The site to be bound on this bacterial acylphosphatase poses a mixed chemical problem. Its largely helical surface sets histidine and tyrosine rings among charged side chains, so a binder has to cover the rings without burying a charge that has no partner. The binder here is a nanobody of 117 residues, and both chains are numbered sequentially, with no antibody numbering scheme.

Target sequence: MHIARYFLISGRVQGVGYRYFAMRAANHYQLSGYVRNLISGQVEIIVEGQREAIEGFKKELAAGPYHAQVVQLEEKVLEISGRYQGFRIDY

Starting nanobody: QVQLVESGGGLVQAGGSLRLSCAASGITVSTYLMAWYRQDPGKQRALVARIFSDGYIIYDDSVKGRFTISRDNAKNTVHLQMNSLKPEDTAVYYCNAVNLRTGPDYWGQGTQVTVSS

A model of the two together, with the target as the first chain:
Amino acid sequence: MHIARYFLISGRVQGVGYRYFAMRAANHYQLSGYVRNLISGQVEIIVEGQREAIEGFKKELAAGPYHAQVVQLEEKVLEISGRYQGFRIDY
Amino acid sequence: QVQLVESGGGLVQAGGSLRLSCAASGITVSTYLMAWYRQDPGKQRALVARIFSDGYIIYDDSVKGRFTISRDNAKNTVHLQMNSLKPEDTAVYYCNAVNLRTGPDYWGQGTQVTVSS
């Protein structure tokens, strides 16, 4: 089932390679969307793809790269837009 | 050092079966994203199947229903069961290992599969 999700990641998650980690994970799970840093110090992610792939991706986001400390991962349901071609880092 | 060693390739008639094995050392297959890729002459390597650490599996559409990727954690091996083989499946098959949190991807040296009509 093809779905869309928004993730908001809190903790020590900027300046630790989190966006690159997220992009690599999304590419291997064949997900589309984007990741970006927020001024708040959080990281936001939009993804579209297969439900089971997004569940695996969410587990990767919660673990994070070695130097990250993920304190909270918030998830919201989105409607599929179909507008993303692959997954990119949005600066 | 990490090594991935493929075996089980060979010559087989169309409609036949082969089982590829990838023996891993220096990594634990259950914690890596493990995959089989194949390379046609003159082309880039293309994904055939991937098994994720949590057990999620992706297949290329051209092999769905014919190929099965599996993982044997006790033997630290990954397998590709290839059934109903077609001449277009002829390629060098490579084992691939990725850990998203660390370092480089790892590749085996490949094993040739040749499917005759």

Every structure and effect described here is a computed prediction, and none is a measurement. In the starting model, binder Leu33, Arg50, Phe52, Val98 and Leu100 surround target His28, while binder Phe52, Tyr56 and Ile58 meet target Tyr29. Each mutant is built from and compared with the best design so far, called the reference. Edits always refer to the binder.

Consider L33T, F52L and Y56H, which together are predicted to worsen binding greatly. In the reference, Leu33 of CDR1 and Phe52 of CDR2 rest against target His28, and Tyr56 covers target Tyr29, Glu52 and Ala53. The mutant has no reliable placement. Shrinking all three side chains may remove too much packing surface, and the starting design stays the reference.

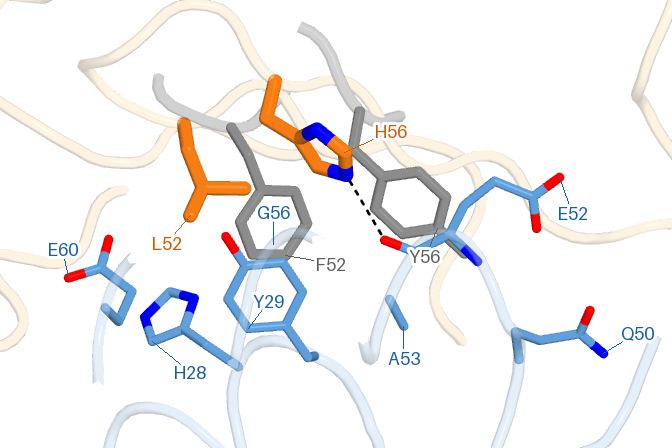
Y56H and F52L near target His28, Tyr29 and Glu52, with old side chains in gray, new ones in orange and target residues in blue. In every panel, a dashed line is a polar contact in that particular model; a bond that most other predictions lack is treated as absent in the text.

Predicted affinity following Y56E turns out far lower. The ring that lay on target Tyr29, Glu52 and Ala53 is gone, and no dependable complex emerges. Glutamate probably suits this spot poorly because it offers less flat surface and brings a negative charge toward target Glu52.

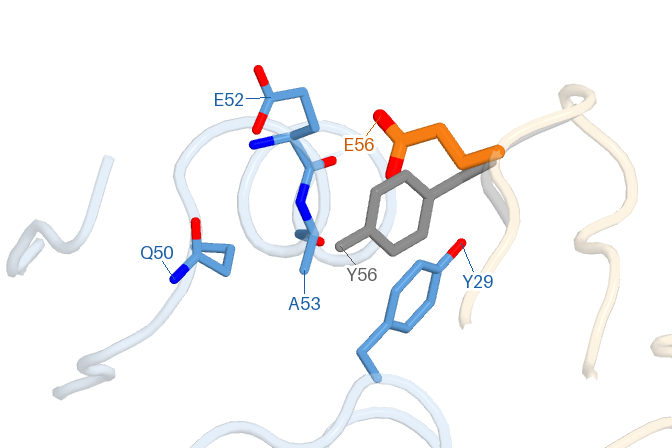
Y56E overlaid on the reference pose, beside target Tyr29, Glu52 and Ala53.

The computed outcome of L100V, G103R and D105F for engagement of the target is a large loss. These CDR3 positions gather around target Arg24: Leu100 hydrogen-bonds to it through the backbone, Gly103 grazes it and Asp105 forms a salt bridge. Phenylalanine cannot keep that bridge, and an added arginine could repel the target's, although the mutant's position is too uncertain to confirm this.

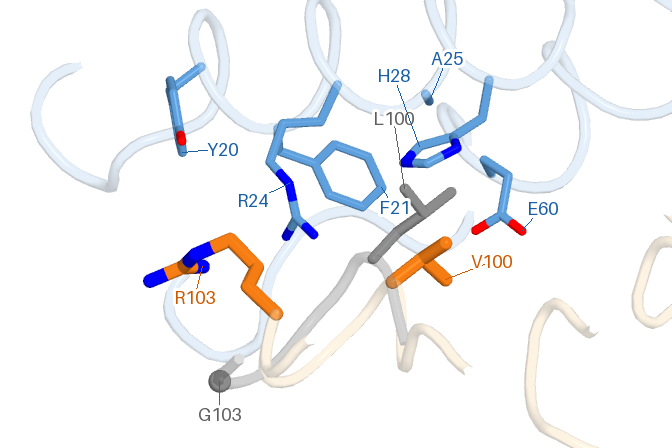
L100V and G103R overlaid on the reference pose, near target Phe21, Arg24 and His28.

For binding to the target, the combination of R50N, F52L and R101F is predicted to be strongly detrimental. Binder Arg50 and Phe52 normally flank target His28, while binder Arg101 hydrogen-bonds to the backbone of target Gly64. A phenyl side chain cannot donate such a bond, but without a credible docked structure no single edit can be blamed.

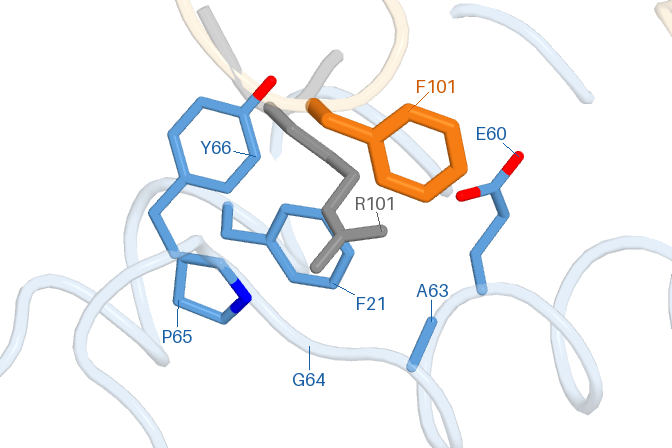
R101F superimposed on the reference pose, by target Phe21, Gly64 and Tyr66.

Consider F52M, L100F and D105V, which are expected to weaken binding sharply. In the reference, Leu100 fits among target Arg24, Ala25, His28 and Glu60, where a rigid ring may be too bulky. The mutant also gives up the aromatic side chain at position 52 and the charge that pairs with target Arg24, and its own contacts cannot be assigned.

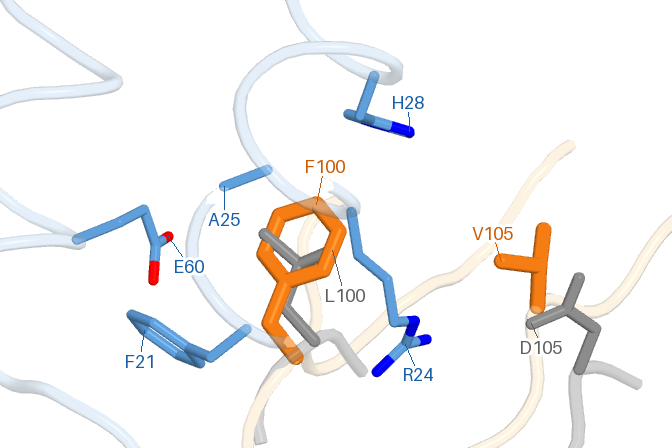
L100F and D105V with target Arg24, Ala25 and His28.

Modelled affinity following F52Y, R101W and G103S turns out much lower. The mutant finds no settled orientation. Tryptophan may be unable to replace the arginine's bond to target Gly64, though the hydroxyl added near target His28 and Tyr29, or the serine near target Arg24, could also contribute.

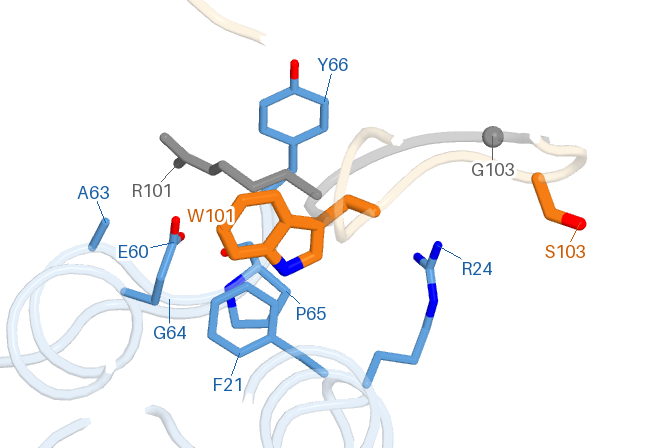
R101W and G103S laid over the reference pose, with target Arg24, Gly64 and Tyr66.

The predicted outcome of F52I, L100F and T102R is a heavy loss of engagement. Binder Phe52 and Leu100 both contact target His28 in the reference, whereas Thr102 only brushes target Arg24. Reshaping the two packing residues while adding a positive charge near that arginine plausibly spoils the fit, but no trustworthy structure shows how.

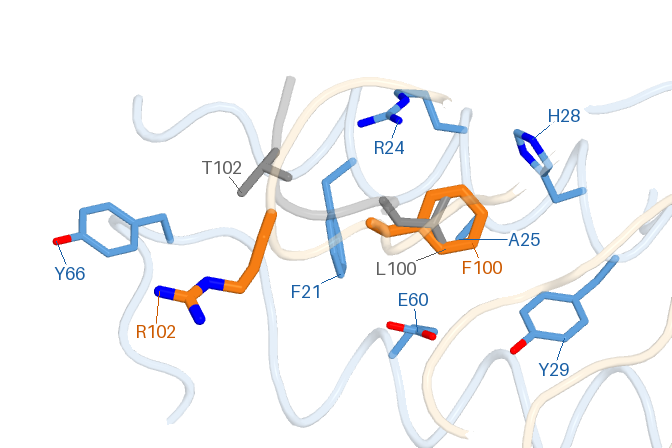
L100F and T102R near target Phe21, Arg24 and His28.

For binding to the target, G103T is computed to be beneficial. The glycine had only slight contact with target Arg24, and the threonine has no lasting contact at all. The gains appear nearby: binder Asn99 makes a backbone hydrogen bond to target Arg24, and binder Arg101 leans on target Phe21 and forms a salt bridge with target Glu60. Threonine may act indirectly by altering the conformation of CDR3. This mutant becomes the reference.

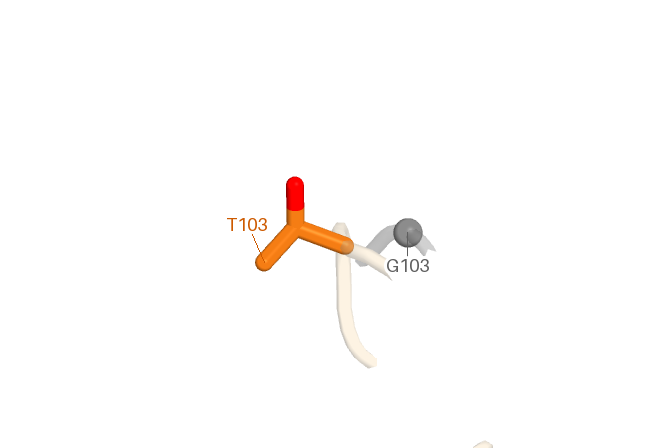
G103T, with no target residue close enough to draw.

Consider L33A, D54T and I58L, which together improve predicted binding. Binder Asp54 hardly reached target Tyr29, Gly56 and Lys59, whereas Thr54 hydrogen-bonds to that tyrosine and sits against target Gly56, Lys59 and Glu60. A neutral hydroxyl is probably easier to accommodate beside the glutamate than a carboxylate is. Ala33 lets go of target His28, and Leu58 keeps target Gln30 but leaves Tyr29.

In CDR3, Asn99 gains a hydrogen bond to target Tyr66, Arg101 trades target Phe21 for Ala63, and Leu100 loses its packing against target Phe21 and Arg24. Thr54 is an attractive explanation, but it is not tested alone. All three edits are carried forward.

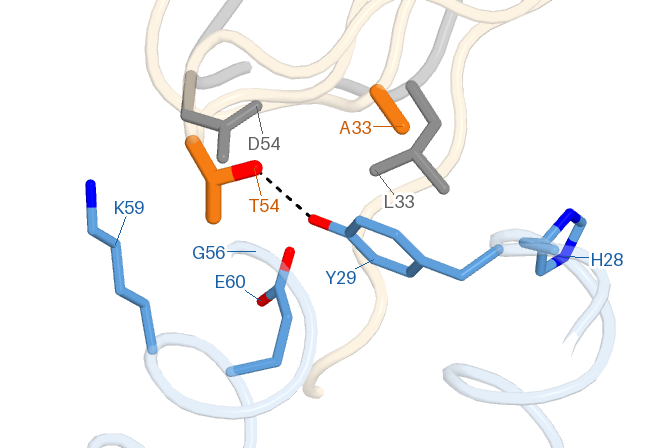
D54T and L33A with target His28, Tyr29, Lys59 and Glu60.

Computed affinity following T28P, T103G and P104A turns out higher. Binder positions 28 and 104 make no persistent contact before or after, and position 103, now glycine again, still just skims target Arg24. The binder even loses the Arg50 hydrogen bond and Val98 packing at target His28, along with the Asn99 bond to target Tyr66. The contacts do not explain the gain, though the value of threonine at 103 may depend on its neighbours. The three edits enter the reference.

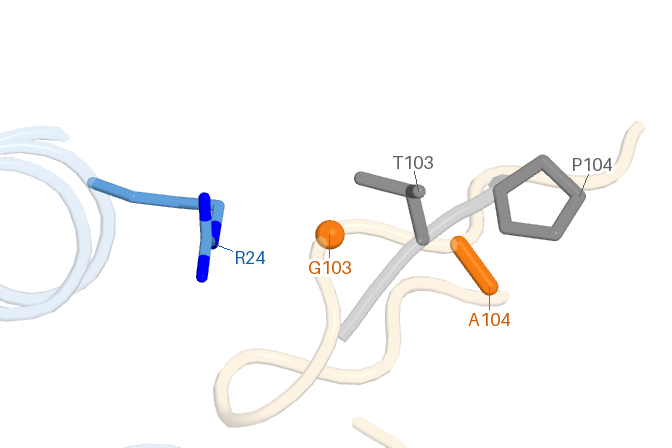
T103G and P104A beside target Arg24.

The expected outcome of F52Y, T102E and G103A for engagement is a large loss. Tyr52 keeps the phenylalanine's packing and adds a hydrogen bond to the backbone of target His28. Binder Arg50 bonds to that backbone too, and Val98 returns to the histidine. However, binder Thr54 loses its bond to target Tyr29 and its contact with Glu60, Tyr56 comes off target Tyr29, and positions 102 and 103 leave target Arg24. Gains at the histidine appear not to repay these losses, so the reference stands.

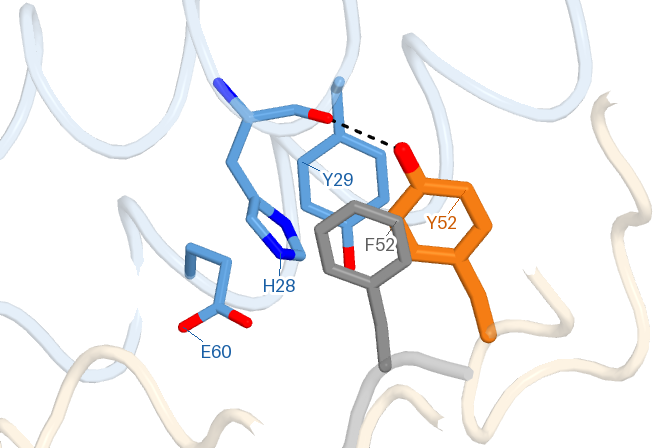
F52Y with target His28, Tyr29 and Glu60.

For predicted binding, the set F52Y, Y56L and L58K is severely detrimental. It alters the CDR2 surface that covers target His28, Tyr29, Gln30, Glu52 and Ala53, and no convincing complex results. Losing the ring at 56 and putting a charge at a packing position are both plausible costs, inseparable here from the change at 52.

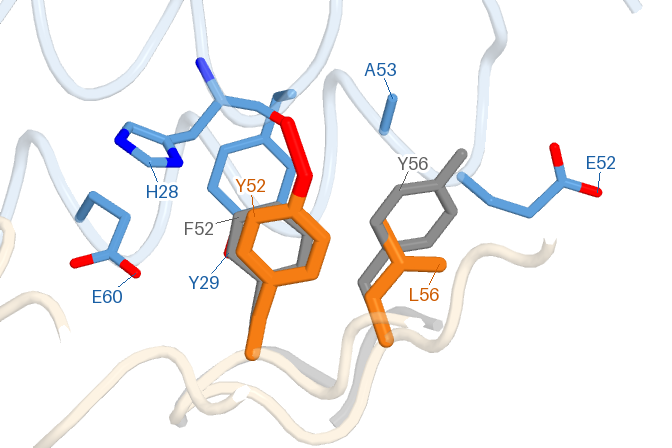
Y56L and F52Y near target His28, Tyr29, Glu52 and Ala53.

Consider F52E, which by itself is predicted to worsen binding drastically. Phenylalanine spans target His28 and Tyr29, while the glutamate mutant cannot be placed with confidence. Burying a carboxylate against those rings would likely cost its hydration without restoring the packing.

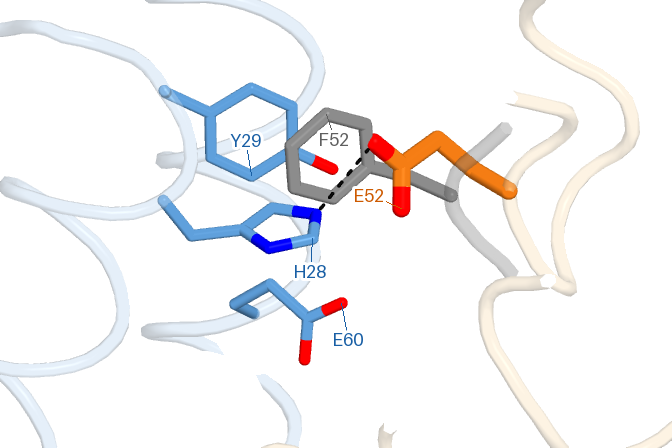
F52E beside target His28, Tyr29 and Glu60.

Predicted affinity following T31I turns out essentially unchanged. Neither side chain at this CDR1 position stays in contact with the target, so the extra hydrophobic surface presumably has nothing to cover. The edit is not kept.

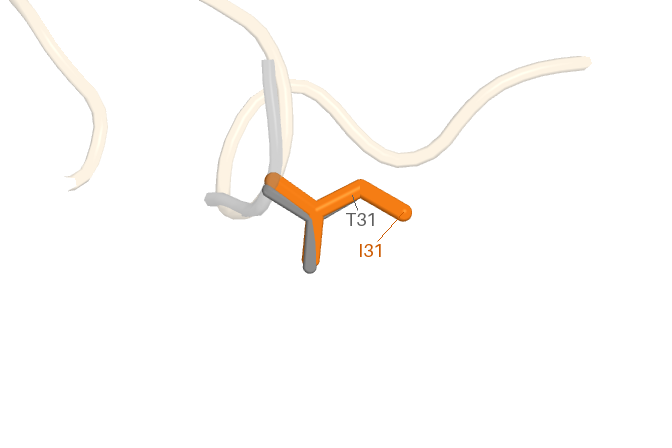
T31I, with no target residue within drawing range.

The modelled outcome of R50L, Y56W and L58M for engagement is a steep decline. In the reference, Arg50 lies against target His28, Tyr56 against target Tyr29, Glu52 and Ala53, and Leu58 against target Gln30. The mutant's arrangement is unresolved. All three replacements are hydrophobic, which suggests that hydrophobicity without a matching shape is insufficient here.

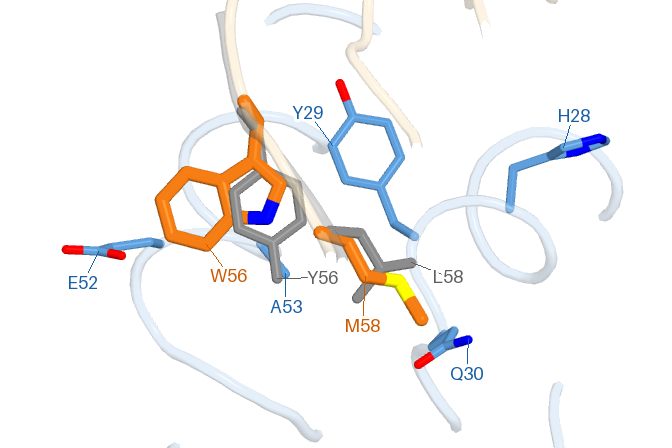
Y56W and L58M overlaid on the reference pose, by target Tyr29, Gln30 and Glu52.

For binding to the target, F52L with S53G and T54I is predicted to be detrimental. Leu52 holds target Tyr29 but no longer reaches His28, and Gly53 drops the serine's faint contact with target Glu60. Ile54, lacking a hydroxyl, loses the hydrogen bond to target Tyr29 and retains only Lys59. Weaker contact with both target rings is a reasonable explanation, and the edits are set aside.

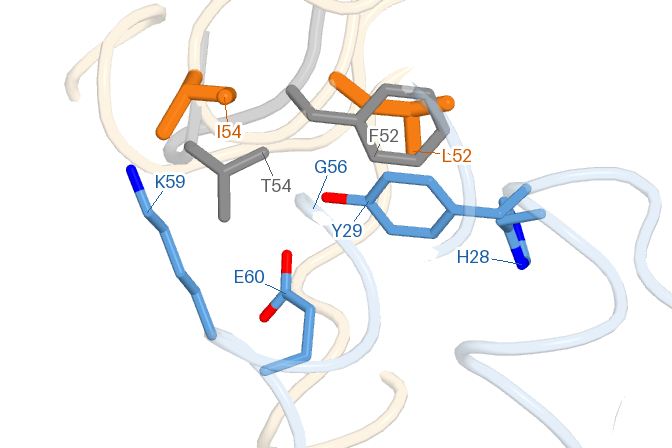
T54I and F52L with target His28, Tyr29 and Lys59.

Consider S53G alone, which leaves predicted binding about where it was. The marginal contact with target Glu60 disappears at no evident cost, which points to F52L, T54I or both as the source of the previous loss. The reference keeps its serine.

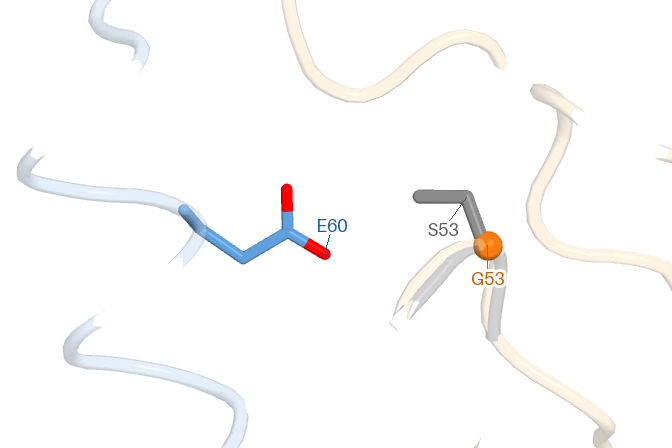
S53G near target Glu60.

The best design overall is the reference established by T28P, T103G and P104A. It differs from the start by T28P, L33A, D54T, I58L and P104A, has a confidently modelled interface, and is predicted to bind far better.

Final nanobody: QVQLVESGGGLVQAGGSLRLSCAASGIPVSTYAMAWYRQDPGKQRALVARIFSTGYILYDDSVKGRFTISRDNAKNTVHLQMNSLKPEDTAVYYCNAVNLRTGADYWGQGTQVTVSS

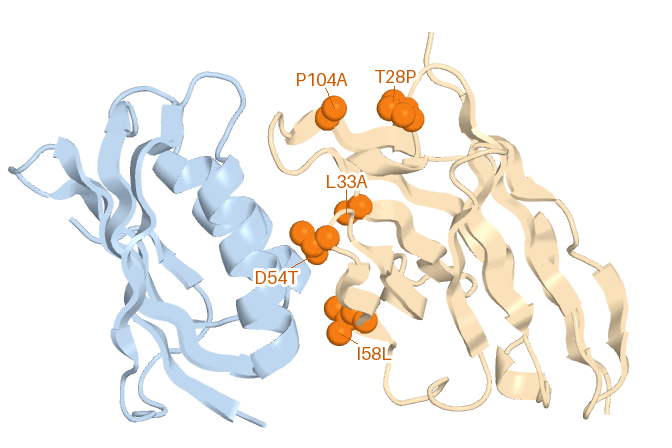
The final complex, with the target in pale blue, the binder in pale orange and side chains that differ from the start as orange spheres.

The predictions favor a binder that covers target His28 and Tyr29 with CDR2. That means phenylalanine at 52 across both rings, tyrosine at 56, and a small neutral hydrogen-bonding residue such as threonine at 54, flanked by Arg50 and Leu58. In CDR3 they favor keeping Leu100, which packs against target Ala25 and His28 and bonds through its backbone to Arg24, and Arg101, which reaches the backbone of target Gly64. Of these positions, only 52 and 56 are tested singly, so the other preferences are less certain.

Glutamate at 52 or 56 is the clearest thing to avoid, and every combination that replaces binder Phe52, Tyr56, Leu100, Arg101 or Asp105 also lowers predicted binding. Positions 31 and 53 tolerate the edits tried, while the CDR3 segment around 103 appears able to tune the interface with little direct contact.